The target, an HNH endonuclease family protein from an unclassified Curtobacterium (possibly a single domain): MLSGTLVSPYTGATIDFVRGNTTSTLVQIDHVVALENAWRTGAQQLSQREREALANDPENLFAVDGHSNSQKRSGDAATWLPADKAFRCTYVEHQVSVKSSYRLWVTPAERDAMTRILRNC

The starting binder, a nanobody of 126 residues: QVQLQESGGGLVQAGGSLRLSCAASGGTSDLFAMAWFRQAPGKAREFAAGIIVYSGKTDYEDSVKGRFTISRDNAKNTMYLQMNSLKPEDTAVYYCAARGLNLFLSLRRESDYDYWGKGTQVTVSS

This is the structural model for those sequences.
Amino acid sequence: MLSGTLVSPYTGATIDFVRGNTTSTLVQIDHVVALENAWRTGAQQLSQREREALANDPENLFAVDGHSNSQKRSGDAATWLPADKAFRCTYVEHQVSVKSSYRLWVTPAERDAMTRILRNC
Amino acid sequence: QVQLQESGGGLVQAGGSLRLSCAASGGTSDLFAMAWFRQAPGKAREFAAGIIVYSGKTDYEDSVKGRFTISRDNAKNTMYLQMNSLKPEDTAVYYCAARGLNLFLSLRRESDYDYWGKGTQVTVSS
């Protein structure tokens, strides 16, 4: 029997899971820069190889609670932030790093939200 | 206003090493990135290396990858460029630059940098 414990970075809450149908949805892999957001902010201009690299880049992947992941969907920093406020600096820093690496841009609202978070890091 | 002061330039033989420093002072709390640009005689100024202040993530122009290492000491507000295996083609004036967050996150665009040092000469002799 496979089992484990995850502290979701998005909530700070502990998830105990056992490999199985119901418990496997409690932990999900989130693209920190959602692929739909990346598409709208420059990934259309990337090669297919570069888009695959973006999707599989460990810097763009977190294991998180399924509830947060469902709430976030394709949201950016202006539309969704982790409930755990202590993680917000790391969250935004990863988004900035990923977008810089893949030559993506941010919307004005996204820039303003990121600036607000980063100013206090 | 952010003020930048470079140091560490000089004359060195090919194959040698130099370490450039860039001290930042003033209102540095809103900086997003710092970078080194260089201008060889008769050429346009070009990106050499950059670093994101918050994460320490780096970017390098292909011609310097593996030879140059950019780093930053947050406590001293100082950025460094360690230049190893120098070639005559590395001869240039090296400029420290700094920028805030705007809509474009690539570190390579000169026009995104708001603050510039006066430059320091690096000369690599054969």
């Amino acid at each position: 029997m496979l089992s484990g414990t995850l502290v979701s970075p998005y909530t700070g809450a502990t998830i105990d899971f056992v490999r199985g149908n119901t418990t496997s949805t409690l932990v999900q892999i989130d693209h920190v820069v959602a692929l739909e957001n990346a598409w709208r902010t420059g990934a259309q201009q990337l090669s297919q190889r570069e888009r695959e690299a973006l999707a599989n880049d460990p810097e763009n992947l977190f294991a998180v609670d399924g509830h947060s992941n469902s709430q976030k969907r394709s949201g950016d920093a202006a539309t969704w932030l982790p409930a755990d406020k202590a993680f917000r600096c790391t969250y935004v820093e990863h988004q900035v790093s990923v977008k810089s690496s893949y030559r993506l841009w941010v919307t004005p609202a996204e820039r303003d939200a990121m600036t607000r978070i980063l100013r206090n890091c | 206003q952010v003020q930048l002061q470079e140091s560490g330039g000089g004359l060195v033989q090919a194959g040698g090493s130099l370490r450039l420093s860039c001290a930042a002072s003033g209102g540095t709390s809103d900086l997003f990135a710092m970078a080194w640009f260089r201008q060889a005689p008769g050429k346009a100024r070009e990106f050499a290396a950059g670093i994101i202040v918050y994460s320490g993530k780096t970017d390098y122009e292909d011609s310097v990858k593996g030879r140059f290492t950019i780093s930053r000491d947050n406590a001293k507000n100082t950025m460094y460029l360690q230049m190893n295996s120098l070639k005559p083609e590395d001869t240039a004036v090296y400029y420290c630059a700094a920028r805030g967050l705007n809509l474009f996150l690539s570190l390579r665009r000169e026009s995104d940098y708001d603050y510039w040092g006066k430059g320091t000469q690096v000369t690599v002799s054969s």

The site lay on helical stretches of the target around Val96 and Arg111 and on the loop between them. Residues are numbered sequentially along each chain, not by an antibody scheme.

In the binder's CDR3 loop, Leu103 paired its backbone with target Val106, Leu105 nestled against target Val96, Lys99, Ser100 and Val106, and Leu101 and Phe104 rested on target Arg111 and Trp105, respectively. From CDR1, Asp30 formed a salt bridge with target Arg119, and Phe32 lay on target Val96. From CDR2, Tyr54 met target Glu93 and Leu118, while Lys57 reached target Glu59 and Ser101.

Every structure and binding outcome here came from computation rather than experiment.

## Design 1: S106V

As a variant of the starting binder, S106V was predicted to bind about equally well. Binder Ser106 had only grazed target Ser100, whereas valine leaned on target Arg103. A new contact need not bring a net gain, and the starting sequence remained the working design.

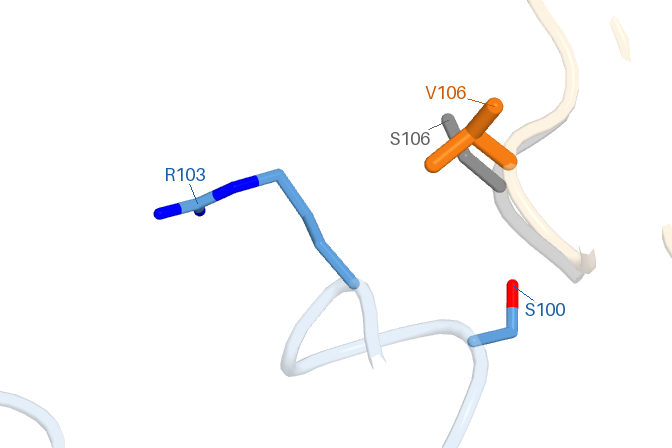
S106V beside target Ser100 and Arg103, with the old side chain in gray, the new one in orange and target residues in blue. Each close-up shows one of several predicted models, with close polar atoms joined by dashes; the description keeps to bonds found in a majority of the models.

## Design 2: D30Y

With D30Y, the modelled association with the target seemed to deteriorate. Tyrosine lacks the charge that had paired binder Asp30 with target Arg119, which may explain the decline. The mutant could not be placed reliably on the target and was set aside.

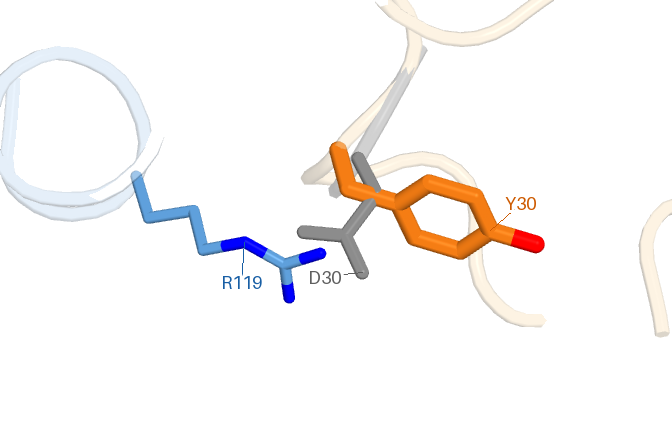
D30Y near target Arg119.

## Design 3: L101D

With L101D, the prediction was that the binder might well bind far less avidly. Binder Leu101 had rested against target Arg111, so an acid could look like a natural partner, yet no dependable binding arrangement emerged. Arginine also has a hydrocarbon stem, and the leucine was probably using that nonpolar surface, where a charge would be costly to bury. Leucine stayed.

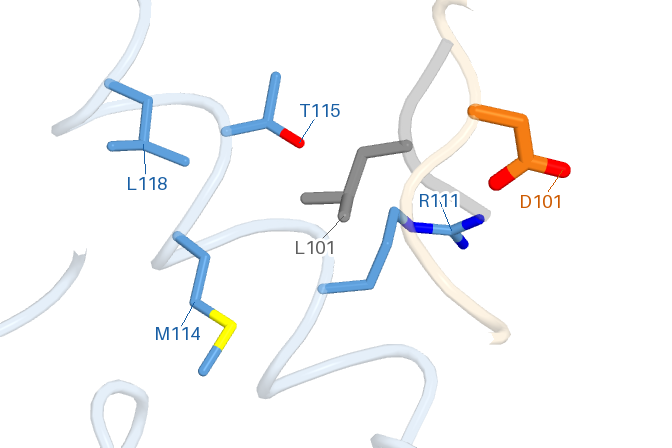
L101D laid onto the earlier design's pose, with target Arg111, Met114, Thr115 and Leu118.

## Design 4: F32L, Y54R and K57Y

The F32L, Y54R and K57Y mutant was expected to bind far less avidly than the working design. It replaced the rings lying on target Val96, Glu93 and Leu118, along with the lysine that had formed a salt bridge to target Glu59 and a hydrogen bond to Ser101. Its position on the target was uncertain, and no single mutation could be blamed. None was kept.

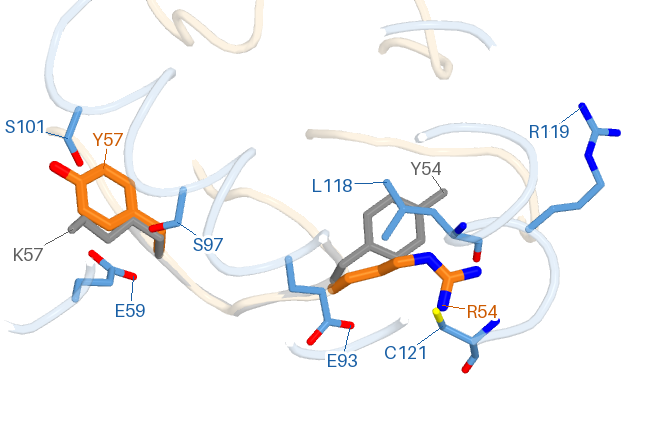
K57Y and Y54R laid onto the earlier design's pose, among target residues including Glu59, Glu93, Ser101 and Leu118.

## Design 5: I52L

For I52L, predicted affinity improved over the working design. Binder Ile52 had only skimmed target Val96, Ser97 and Ser100, while leucine settled against Ser97. Moving the branch one carbon away from the backbone may have suited the helix surface better. Elsewhere, binder Leu101 gained contact with target Thr115, and binder Tyr54 left target Glu93. This became the working design.

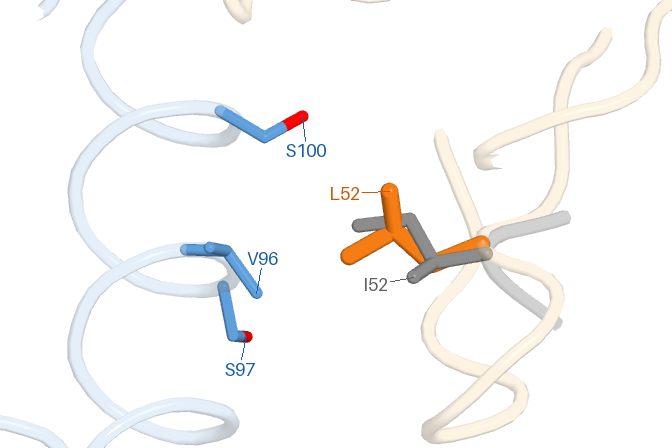
I52L facing target Val96, Ser97 and Ser100.

## Design 6: D30E, K57Y and F104L

In a word, the prediction for D30E, K57Y and F104L together was worse, and by a wide margin. Glutamate preserved the charge facing target Arg119 but lengthened its reach, tyrosine removed the charge facing target Glu59, and leucine replaced the ring on target Trp105. With no trustworthy complex and several changes at once, their effects could not be separated. The working design stood.

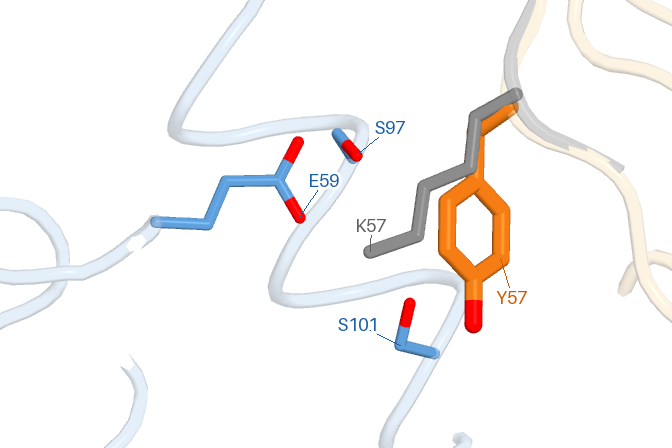
K57Y laid onto the earlier design's pose, with target Glu59, Ser97 and Ser101.

## Design 7: K57L

As a variant of the working design, K57L was predicted to be a much weaker binder. Binder Lys57 had made a salt bridge with target Glu59 and hydrogen bonds to target Ser97 and Ser101. A leucine side chain can do neither, and the mutant found no convincing placement. This lone mutation suggested that the polar patch needed the charged amine, so lysine was retained.

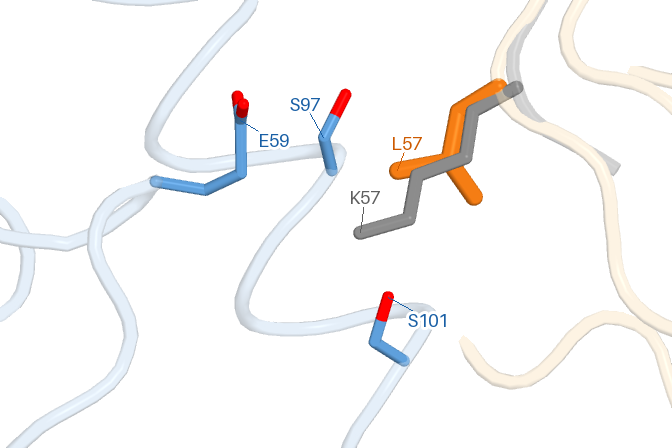
K57L beside target Glu59, Ser97 and Ser101.

## Design 8: L105I

With L105I, the computed association seemed to deteriorate sharply. Isoleucine still touched target Lys99, Ser100 and Val106, but lost target Val96 and the backbone hydrogen bonds to target Ser100 and Leu104. Binder Leu101, Phe104 and Ser106 also lost packing, although binder Lys57 gained some on target Ser97. Branching next to the backbone probably disturbed how CDR3 sat, and the mutation was dropped.

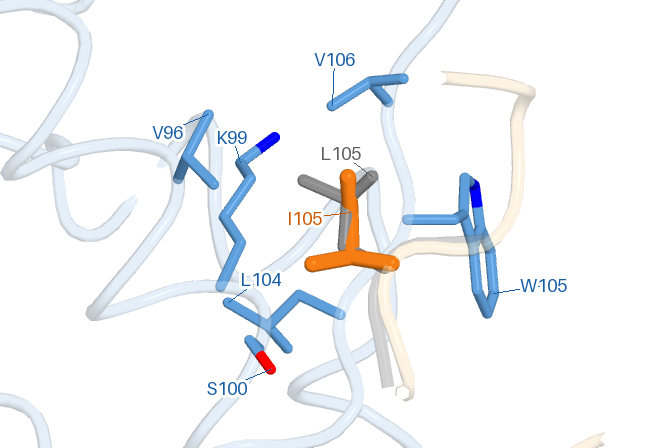
L105I among target Val96, Lys99, Ser100, Leu104, Trp105 and Val106.

## Design 9: Y54W

With Y54W, the model suggested that the binder might well bind less avidly. Binder Tyr54 had lain on target Leu118, and tryptophan kept that contact while adding target Glu93. The contacts did not explain the decline. The working design kept its tyrosine.

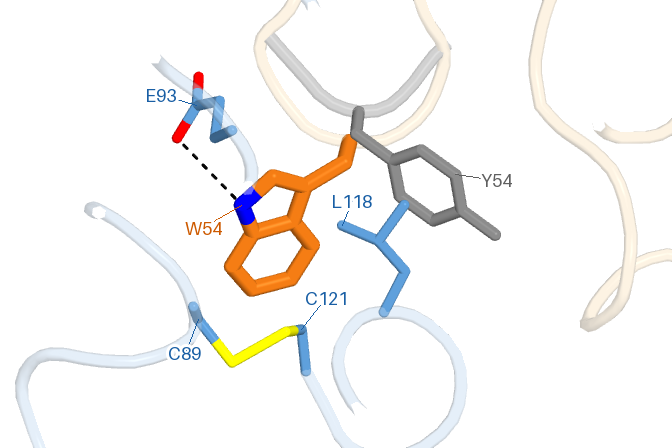
Y54W with target Cys89, Glu93, Leu118 and Cys121.

## Design 10: D30Q

The D30Q mutant was expected to bind less avidly than the working design. Neutral glutamine merely brushed target Arg119, where aspartate had formed a salt bridge. Binder Leu101 and Leu105 lost target Thr115 and Val96, respectively, while binder Tyr54 regained target Glu93. As with D30Y, the missing charge was a plausible cause, and aspartate stayed.

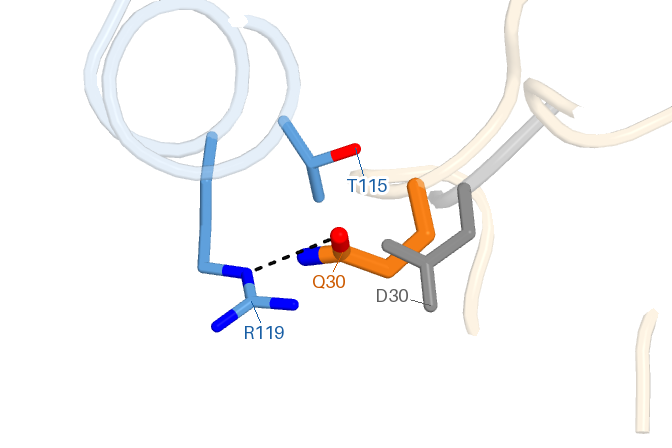
D30Q near target Thr115 and Arg119.

## Design 11: F104G

For F104G, predicted affinity diminished versus the working design. Without its ring, binder position 104 hardly reached target Trp105. Binder Leu105 also lost its backbone bond to target Leu104, and binder Ser106 left target Arg103, though binder Tyr54 picked up target Glu93. Flexible glycine may have loosened the loop as well as removing surface. It was not adopted.

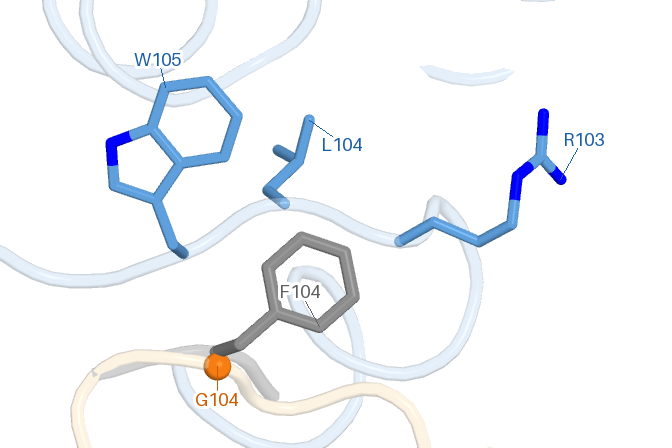
F104G beside target Arg103, Leu104 and Trp105.

## Design 12: L101F

Summed up in a word, the prediction for L101F was better. Binder Leu101 had touched target Arg111, Met114 and Thr115. Phenylalanine kept Arg111 and Met114, gave up Thr115, and reached target Val96 and Leu118. The larger ring probably filled a hydrophobic hollow between the helices, a reading that also fit the poor result with aspartate. The working design now carried I52L and L101F.

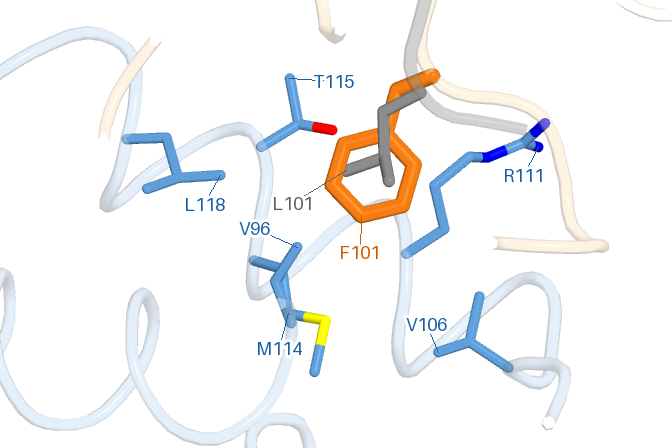
L101F among target Val96, Val106, Arg111, Met114, Thr115 and Leu118.

## Design 13: Y54R, N102G and S106A

The variant with Y54R, N102G and S106A was predicted to be a stronger binder than the working design. Binder Arg54 stayed against target Leu118 and added a salt bridge to target Glu93, using both its stem and its charged tip. Binder Gly102, like the asparagine, scarcely met target Val106 and Arg111. Binder Ala106 kept the contact with target Arg103, while binder Leu52 lost packing on target Val96.

The salt bridge was a tempting explanation, but Y54R was never tested alone and had also appeared in the much weaker prediction for design 4. All three mutations were carried forward.

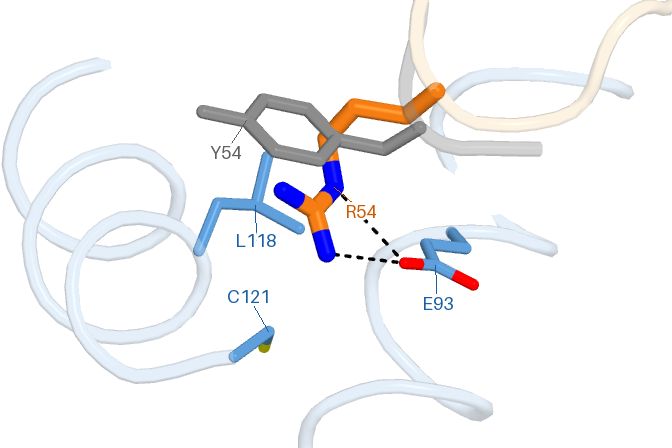
Y54R with target Glu93, Leu118 and Cys121.

## Design 14: A106P

With A106P, the modelled association seemed to weaken. Proline kept alanine's contact with target Arg103 and added target Ser100, but binder Phe104 came away from Arg103. Proline's constrained backbone may have shifted the neighbouring residues, and alanine was retained.

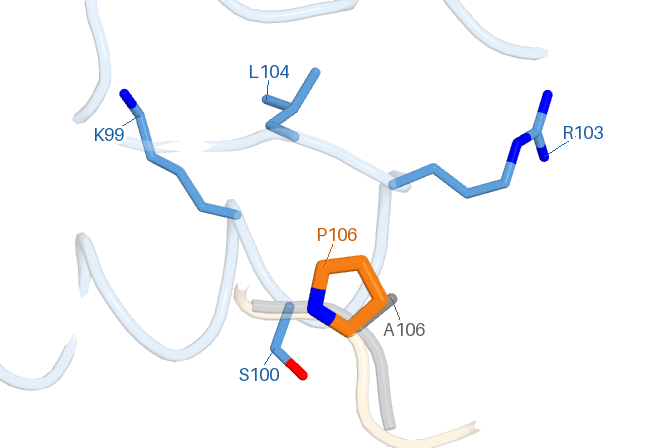
A106P beside target Lys99, Ser100, Arg103 and Leu104.

## Design 15: K57Y, G100K and F101L

With K57Y, G100K and F101L, the binder was predicted to bind less avidly. Binder Tyr57 lay against target Ser100 and Ser101 but lacked lysine's salt bridge and hydrogen bonds. Binder position 100 made no lasting target contact in either form. Binder Leu101 regained target Thr115 at the expense of Val96 and Leu118. Elsewhere, binder Leu52 gained target Ser97 and binder Phe104 lost target Arg103. Earlier single mutations made positions 57 and 101 the likely sources of the decline, though their shares were unknown. The combination was discarded.

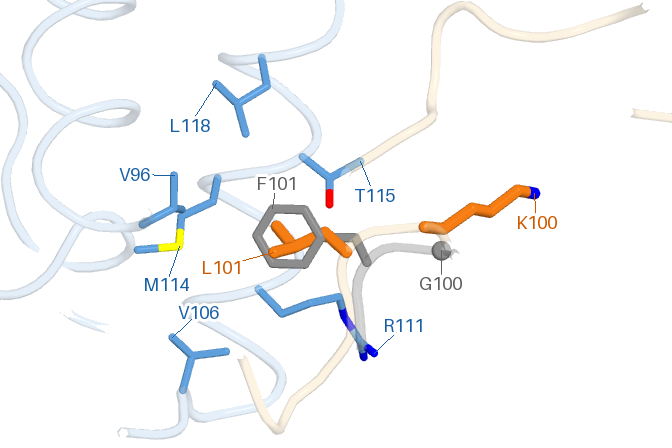
F101L and G100K, with target residues including Val96, Arg111, Met114, Thr115 and Leu118.

## What the target wants

Design 13 was the best overall, carrying I52L, Y54R, L101F, N102G and S106A. It was predicted to bind far better than the start, with a confidently modelled interface.

Its sequence: QVQLQESGGGLVQAGGSLRLSCAASGGTSDLFAMAWFRQAPGKAREFAAGILVRSGKTDYEDSVKGRFTISRDNAKNTMYLQMNSLKPEDTAVYYCAARGFGLFLALRRESDYDYWGKGTQVTVSS

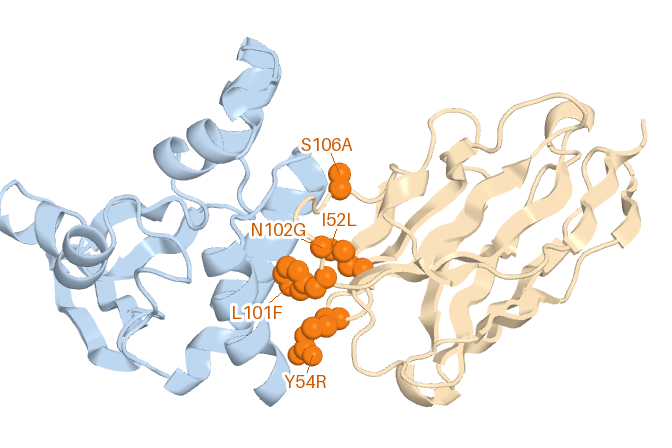
The whole final complex, with the target in pale blue, the binder in pale orange and side chains that differ from the start as orange spheres.

The predictions favored a hydrophobic CDR3 anchored by backbone hydrogen bonds, from binder Leu103 to target Val106 and from binder Leu105 to target Ser100 and Leu104. They preferred leucine at binder position 105 and phenylalanine at 101, spanning target Val96, Arg111, Met114 and Leu118. Binder Phe104, which ended on target Arg103, did better than glycine, and position 106 tolerated small side chains. Binder Phe32 also covered target Val96, though neither it nor Leu103 was tested alone.

In CDR2, they favored leucine at 52 and lysine at 57, the latter facing target Glu59, Ser97 and Ser101. Binder Arg54 suited target Glu93 and Leu118, with support only from a combined change. In CDR1, Asp30 was preferred to neutral replacements, although its salt bridge was not among the final contacts.

The predictions argued against removing the charge at binder positions 30 or 57, and against tryptophan at 54, aspartate at 101, glycine at 104, isoleucine at 105 and proline at 106.